# Substitutions in a nanobody against a Paracoccus DUF1971 protein

The binder covers a surface of strands, loops and a short helix on a DUF1971 domain-containing protein from Paracoccus. This surface mixes arginines with aromatic and aliphatic side chains, and the binder, a nanobody, meets it with its three CDR loops.

Target sequence: MKRPDWPVDAVPYRRTPEFDETTVPKGLLRAHSTRDKTWARLHVLDGRLIFRDLIDGAELVLEPGIHPLIHPQRLHEVAILGSVRFFVEFCVRPGDSPPRT

Starting nanobody sequence: QVQLQESGGGLVQAGGSLRLSCTASGRTSSLDAMGWFRQAPGKDREFVAAISWSDGSTDNAGSVKGRFTISRDNAKNTVYLQMNSLKPEDTAVYYCAAAWWYGSYDPDFYSYWGQGTQVTVSS

Co-folded model of the target and the binder:
Amino acid sequence: MKRPDWPVDAVPYRRTPEFDETTVPKGLLRAHSTRDKTWARLHVLDGRLIFRDLIDGAELVLEPGIHPLIHPQRLHEVAILGSVRFFVEFCVRPGDSPPRT
Amino acid sequence: QVQLQESGGGLVQAGGSLRLSCTASGRTSSLDAMGWFRQAPGKDREFVAAISWSDGSTDNAGSVKGRFTISRDNAKNTVYLQMNSLKPEDTAVYYCAAAWWYGSYDPDFYSYWGQGTQVTVSS
């Protein structure tokens, strides 16, 4: 499985609450992306999700321990495969960290 | 988990101004976006404006660009929509909405919604 480039200095700065198959925002289930300079990582805690990269057509089944890097502005979506618990972690490079206090 | 309370709607003549406010309470520390949508009778909700909590970036729908300004007061967990040069087509229920990340105009990304405040612009 070929992974996109991950900047070695990207660090997490935010995360969502946990979602399950009933609380996932509907927008995640359709084509979407992060904004410029913002990477994301999906963390499956239990169960599975399908991740679809809409730029190259790749599909991945996500499960605990598999944390795909989502590049800034890269179009993607997820699909619910069944019971799941997951959250999204947003990462930036240190010089790009937004103020959060 | 997060509650949103709008205020500031009302009746105003065309060309006039109103300022809407929306205060967020509850578990607000992980929110990244707050914004405004509006819905006229018989129409779908449409995006009006949004602001990022992380860096203050803003975006406005083309139909209100130059007339409406979104802003925030982080100390009060409040966003404002300053509406100037109002037109009768701005008449709608205005909804405050909040999301875990900024970058979408799609209401399906907004997890929390206020009850709405009516804005009526008379000709």
């Amino acid at each position: 499985m070929k992974r996109p480039d991950w900047p070695v200095d990207a660090v997490p700065y935010r995360r969502t609450p946990e979602f399950d198959e009933t609380t996932v925002p509907k927008g995640l289930l359709r084509a979407h992306s992060t904004r410029d300079k913002t990477w994301a990582r999906l963390h499956v805690l239990d169960g599975r999700l399908i991740f679809r990269d809409l730029i190259d057509g790749a599909e991945l089944v996500l499960e605990p321990g598999i944390h795909p890097l989502i590049h800034p502005q890269r179009l993607h979506e997820v699909a619910i495969l069944g019971s799941v618990r997951f959250f999204v972690e947003f990462c930036v490079r240190p010089g790009d960290s937004p103020p959060r206090t | 988990q997060v509650q949103l309370q709008e205020s500031g709607g009302g009746l105003v003549q065309a060309g006039g101004s109103l300022r809407l406010s929306c205060t967020a309470s509850g578990r607000t520390s992980s929110l990244d976006a707050m914004g405004w949508f509006r819905q006229a009778p018989g129409k779908d909700r449409e995006f009006v404006a949004a602001i990022s909590w992380s860096d203050g970036s803003t975006d406005n729908a083309g139909s209100v660009k130059g007339r409406f300004t979104i802003s925030r007061d982080n100390a009060k967990n409040t966003v404002y929509l300053q509406m100037n040069s109002l037109k009768p087509e701005d008449t709608a229920v205005y909804y405050c909405a909040a999301a875990w990340w900024y970058g979408s105009y799609d209401p399906d990304f907004y997890s929390y919604w206020g009850q709405g405040t009516q804005v009526t612009v008379s000709s």

Every structure here is predicted, and each effect comes from comparing modelled interfaces, not from measurement. Residues are numbered sequentially along each chain, not by an antibody scheme. Each step makes substitutions in the binder and is compared with the reference, the best design up to that point.

## CDR2 and the helix-facing side of CDR3

Step 1 is S54D in CDR2, where the serine rests against target Pro98. If we introduce it, the prediction is tighter binding, and the variant becomes the reference. Asp54 keeps that contact, hydrogen-bonds to target Tyr13 and forms salt bridges with target Arg35 and Arg100. A carboxylate probably suits this basic patch better than a neutral hydroxyl.

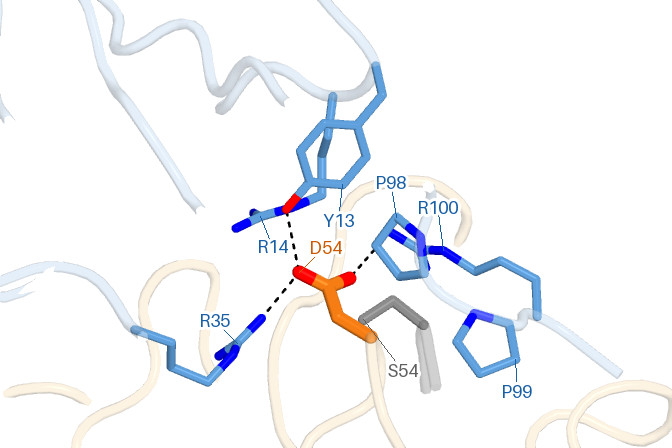
S54D near target Tyr13, Arg35, Pro98 and Arg100, with the old side chain gray, the new one orange and target residues blue. Dashes in these pictures mark polar contacts in a single prediction; the text counts only contacts that most of the models share.

Step 2, F109T, replaces a CDR3 ring that lies against target Gly27, Leu28 and His32. Its computed effect on binding is detrimental. Threonine reaches only Gly27, and binder Trp101 loses its contacts with target His32, Ser33 and Thr34. The small side chain seems unable to cover the same surface.

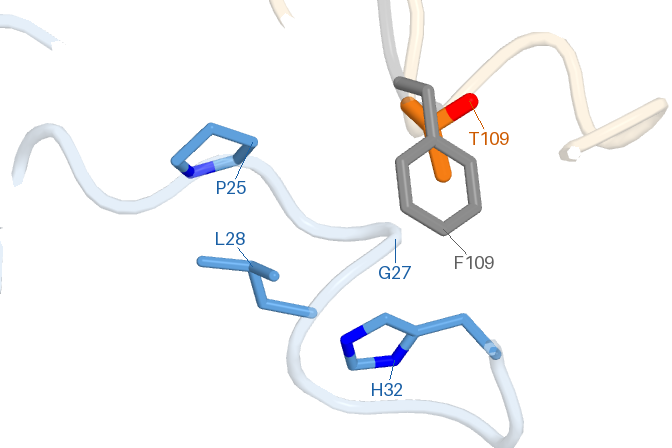
F109T beside target Gly27, Leu28 and His32.

## CDR1 and CDR2 along the arginines

Step 3 is L31F/S52H. In CDR1, Leu31 only grazes target Arg14 and Arg100, while Ser52 in CDR2 brushes target Arg35. The variant is predicted to lose affinity. His52 packs against Arg35 and hydrogen-bonds to it, but Phe31 finds no stable partner. This step alone cannot apportion the loss.

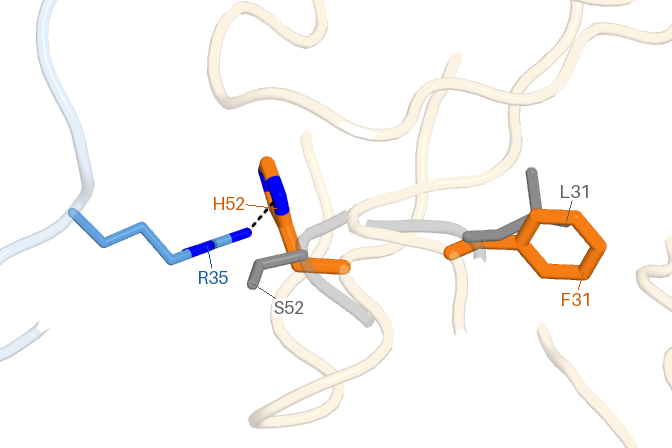
L31F/S52H, shown with target Arg35.

Step 4 concerns D55R, at a CDR2 aspartate in marginal contact with target Arg35 and Pro98. It hurts modelled binding. The binder shifts, Arg55 settles against target Tyr13 and Pro98, and binder Asp54 loses its hydrogen bond to Tyr13. Swapping an acid for a base is plausibly costly so near the target's arginines.

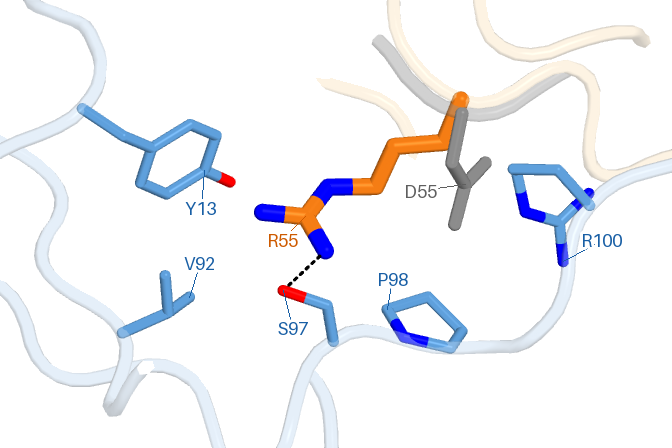
D55R near target Tyr13, Pro98 and Arg100, with the old binder overlaid on the new pose.

Step 5 makes L31F alone, again replacing the leucine that skims target Arg14 and Arg100. With it, we see looser predicted binding. Phe31 makes a backbone hydrogen bond to Arg14, but the bonds from binder Ser30 to target Arg15 and from binder Asp54 to target Tyr13 disappear. In this background, the ring appears to unsettle nearby contacts without adding packing of its own.

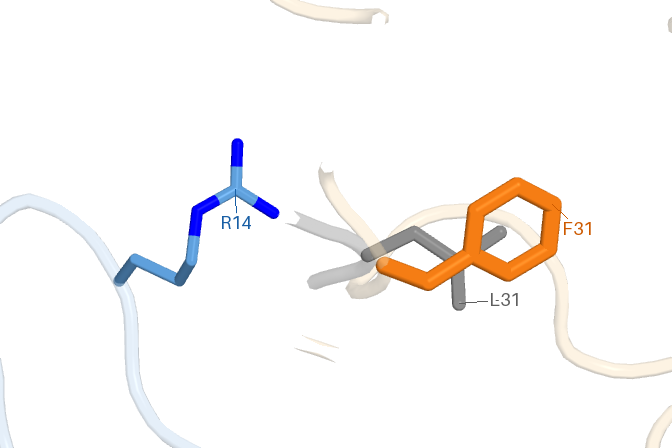
L31F beside target Arg14.

Step 6 exchanges the same lightly engaged leucine for tryptophan. The predicted effect of L31W is unfavorable. Trp31 hardly reaches target Arg14, and binder Ser30 again loses its bond to the target's Arg15 backbone. The extra bulk seems to find nothing to fill.

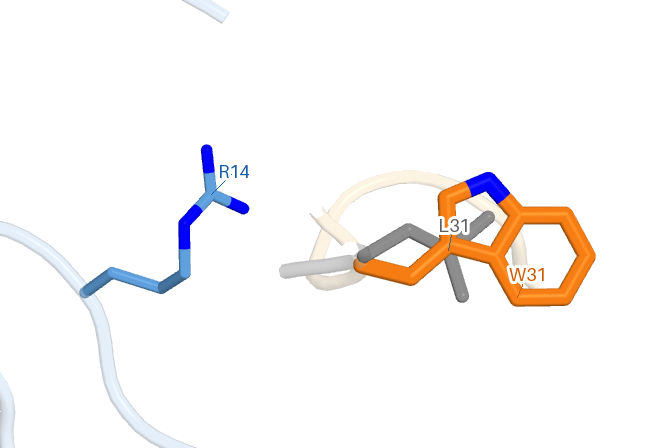
L31W beside target Arg14.

## The aromatic residues of CDR3

Step 7, F109V, removes the ring covering target Gly27, Leu28 and His32. The variant is expected to lose affinity. Its placement on the target is too uncertain to read contacts from, though the result fits a need for a large side chain here.

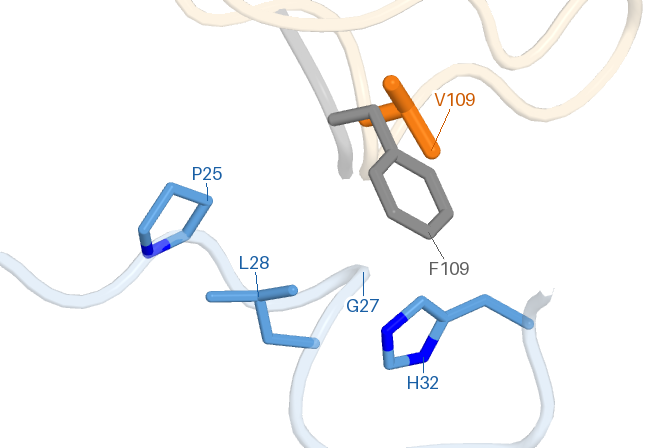
F109V with target Gly27, Leu28 and His32.

Step 8 is W53F/F109V, which changes that same ring along with a CDR2 tryptophan at the fringe of target Arg100. The pair hurts predicted binding severely. The drop exceeds that of F109V alone, suggesting a further cost from W53F, but without a reliable bound structure no contact explains it.

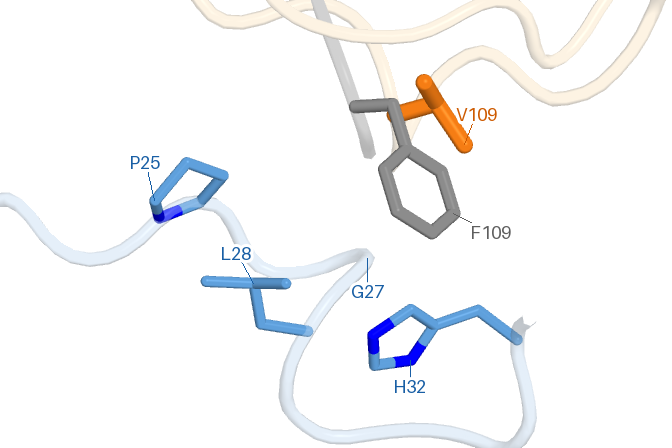
F109V from the paired substitution, with target Gly27, Leu28 and His32.

Step 9 is L31F/W100Y. Leu31 lies at the edge of target Arg14 and Arg100; Trp100 in CDR3 makes a backbone hydrogen bond to Arg14 and sits against target Thr16, Pro17 and Phe19. If we introduce both, predicted binding is much tighter, and the pair is carried forward. Tyr100 retains the tryptophan's contacts, and the Phe31 backbone bonds to target Arg100. Since L31F alone was unfavorable, the gain appears to require W100Y, either by itself or together with Phe31. The smaller ring may seat better, but the contacts do not explain so large a change.

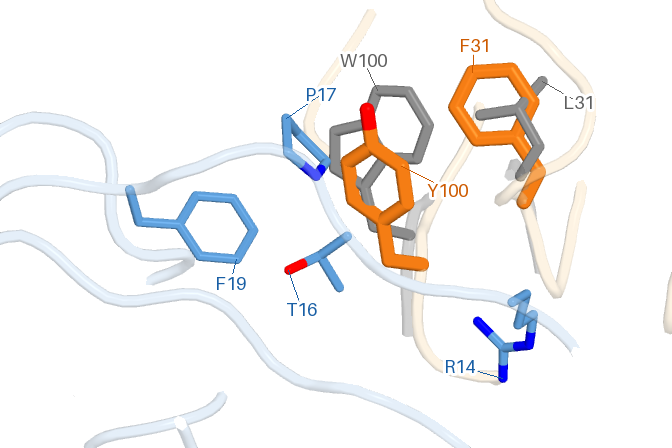
L31F/W100Y, shown with target Arg14, Thr16, Pro17 and Phe19.

## Around target Arg35 and the helix

Step 10, S52E, replaces a serine that now hydrogen-bonds to target Arg35. Its computed effect is about neutral, and the reference stands. Glu52 forms a salt bridge with Arg35, while binder Asp54 loses its own bridge to that residue and its bond to target Tyr13. The new acid seems to trade interactions with its neighbor.

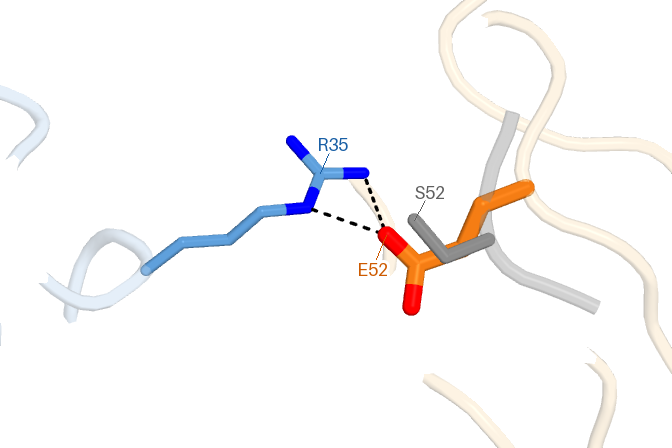
S52E beside target Arg35.

Step 11 is S52Q/F109L, altering the serine bonded to target Arg35 and the ring over target Gly27, Leu28 and His32. The variant is predicted to lose much of its affinity. Gln52 touches Arg35 without a hydrogen bond, and Leu109 reaches only Gly27. Either could contribute, though the lost coverage resembles that seen with Thr109.

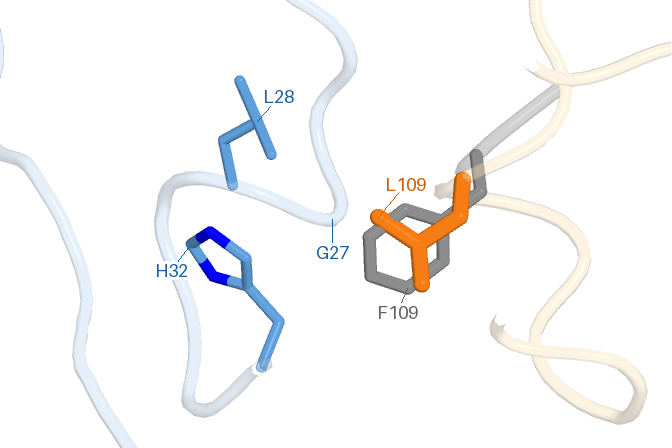
F109L beside target Gly27, Leu28 and His32.

Step 12 turns to D55Y, where the aspartate now forms a salt bridge with target Arg35. It hurts modelled binding markedly. Tyr55 lies against target Arg35, Pro98 and Pro99 and bonds to the backbone of target Asp96. However, the bridge is gone, and binder Ser29, Ser30 and Asp32 all lose polar contacts. As with D55R, new packing apparently cannot make up for a small acid.

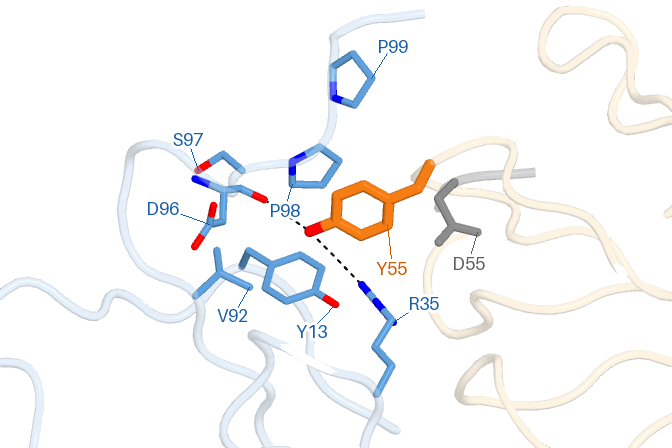
D55Y among target Arg35, Asp96, Pro98 and Pro99.

Step 13 repeats F109T in the current reference, where the ring still spans target Gly27, Leu28 and His32. With this substitution, predicted binding is far looser. Thr109 scarcely meets Gly27, binder Trp101 loses target Val88, and binder Asp32 loses its bridge to target Arg14. The ring may therefore help position the wider interface.

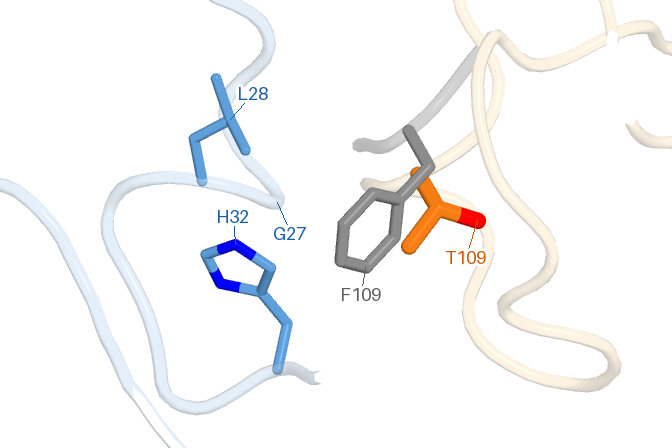
F109T with target Gly27, Leu28 and His32.

## The hydrophobic patch and the CDR1 edge

Step 14, W101F, changes the CDR3 residue nestled among target Thr16, Phe19, Leu28, Val88 and Phe90. Its computed effect on binding is favorable, and the variant becomes the reference. Phe101 keeps all these partners and adds target Pro25, although binder Asp54 gives up its bridge to target Arg35. A compact, nonpolar ring probably fits this largely hydrophobic hollow better than an indole.

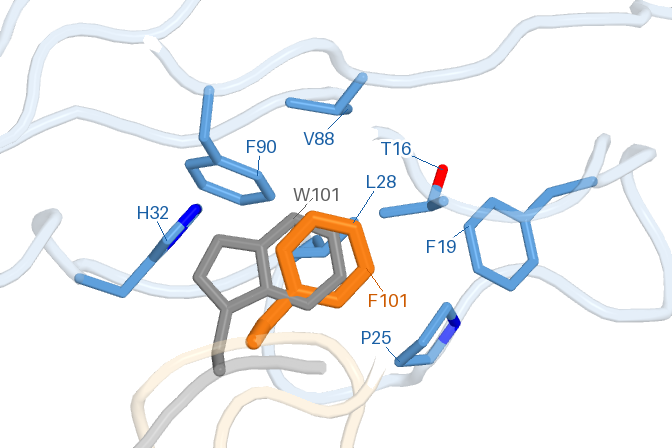
W101F among target Thr16, Phe19, Pro25, Leu28, Val88 and Phe90.

Step 15 is D32T, at a CDR1 aspartate that forms salt bridges with target Arg14 and Arg35. The variant is expected to lose affinity sharply. Thr32 makes only glancing contact with Arg14. CDR2 residues pick up interactions with both arginines, but binder Ser29, Phe31 and Asp54 all release target Arg100. A charge at position 32 likely holds this arrangement in register.

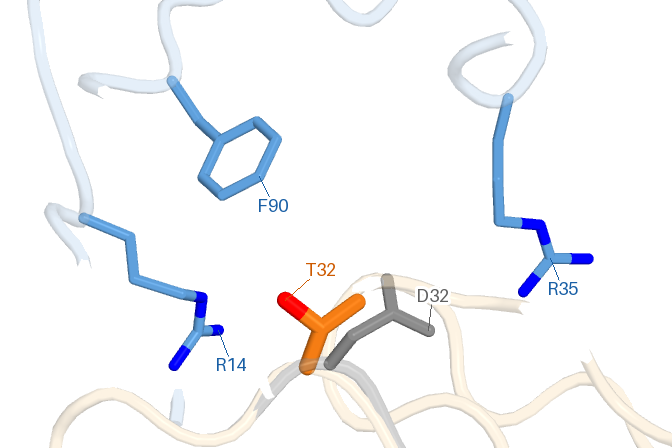
D32T near target Arg14 and Arg35.

Step 16 concerns F31W, at the residue whose backbone bonds to target Arg100. It hurts predicted binding. Trp31 keeps that bond, so the contacts offer no explanation, but tryptophan has now been unfavorable here in both backgrounds.

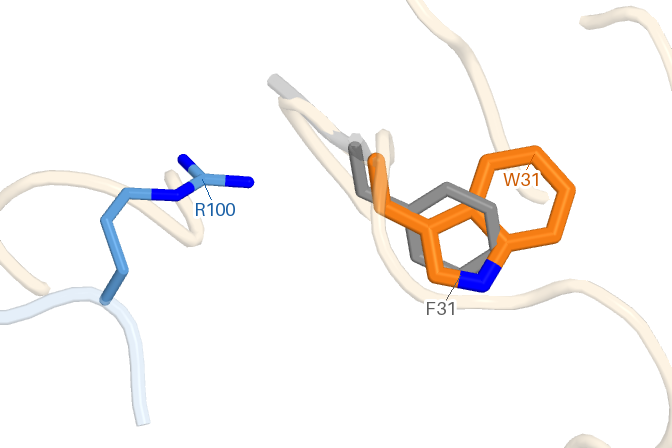
F31W beside target Arg100.

Step 17 is S29V/S52T. Ser29 in CDR1 makes a backbone hydrogen bond to target Arg100, and Ser52 lightly touches target Arg35. If we introduce the pair, modelled binding is looser. Thr52 hydrogen-bonds to Arg35, but Val29 has no lasting contact, and binder Phe31 and Asp54 also lose Arg100. That release may explain the decline, although neither substitution is tested alone.

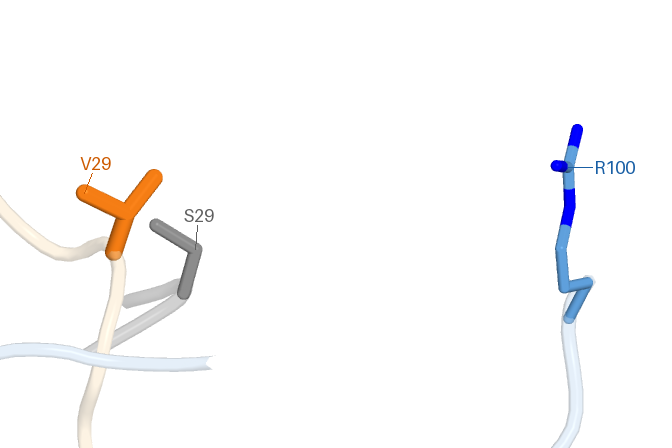
S29V beside target Arg100.

Step 18, S30R, replaces a CDR1 serine that hydrogen-bonds to target Arg14 through its own backbone and also bonds to the backbone of target Arg15. The predicted effect is detrimental. The binder's new arginine sits against target Arg14, those bonds are lost, and binder Ser29 and Asp54 let go of target Arg100. Repulsion between like charges is a likely cause.

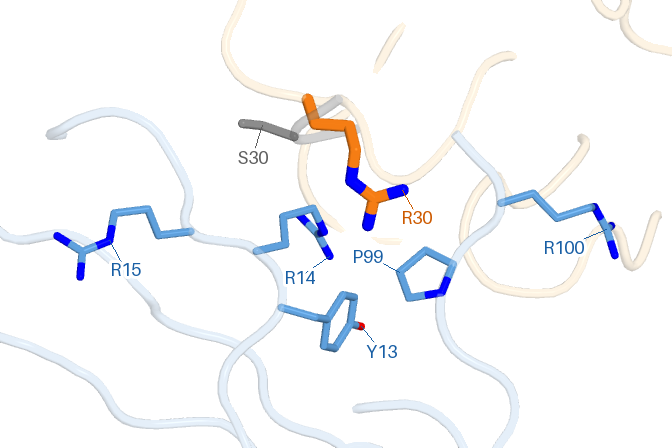
S30R near target Arg14, Arg15 and Arg100.

Step 19 is S57T/Y100E. Ser57 in CDR2 has no consistent target contact, whereas Tyr100 bonds through its backbone to target Arg14 and covers target Thr16, Pro17 and Phe19. The variant is predicted to suffer a large loss of affinity, and its bound position is uncertain. Replacing a ring with a charge on this mostly nonpolar surface is the likelier cause, but the substitutions are not separated.

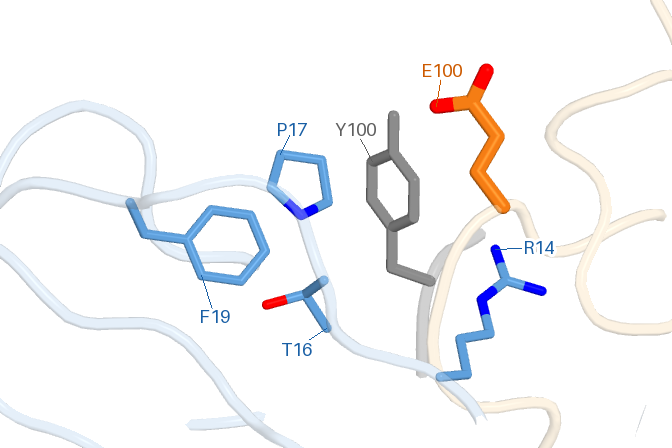
Y100E with target Arg14, Thr16, Pro17 and Phe19.

## The assembled interface

The best design is the reference from step 14, carrying L31F/S54D/W100Y/W101F. It is predicted to bind far better than the starting nanobody, and its interface is modelled with confidence.

Final nanobody sequence: QVQLQESGGGLVQAGGSLRLSCTASGRTSSFDAMGWFRQAPGKDREFVAAISWDDGSTDNAGSVKGRFTISRDNAKNTVYLQMNSLKPEDTAVYYCAAAYFYGSYDPDFYSYWGQGTQVTVSS

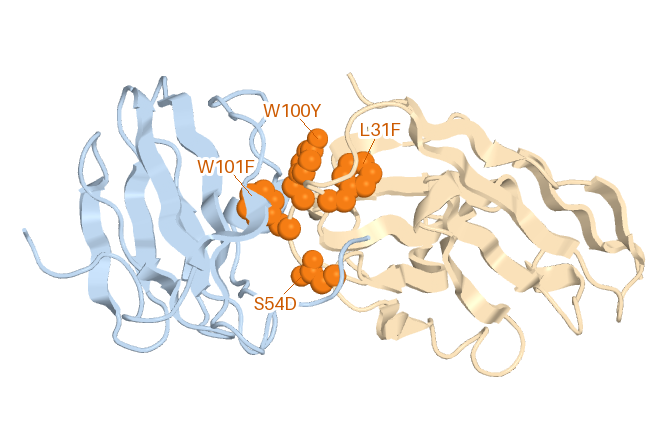
The final complex, with the target pale blue, the binder pale orange and the side chains that differ from the start as orange spheres.

## What this target asks of a binder

The predictions favor aromatic rings in CDR3: tyrosine at position 100 over target Thr16, Pro17 and Phe19; phenylalanine at 101 in the hollow lined by target Phe19, Pro25, Leu28, Val88 and Phe90; and phenylalanine at 109 against target Gly27, Leu28 and His32. Tryptophan is not needed at 100 or 101, and every variant with a smaller, nonaromatic residue at 109 fares worse.

They also favor aspartates at binder positions 32, 54 and 55, facing the basic patch of target Arg14, Arg35 and Arg100. Binder Asp106 and Asp108 pair with target Arg30, though neither is varied here. Another acid at 52 brings no net gain.

In CDR1, the models favor keeping Ser29 and Ser30, which hydrogen-bond to target Arg100, Arg14 and Arg15, while Phe31 is supported only alongside Tyr100. They argue against arginine at binder position 30 or 55, tryptophan at 31, and trading the acid at 55 for bulk, even when the larger residue touches more of the target.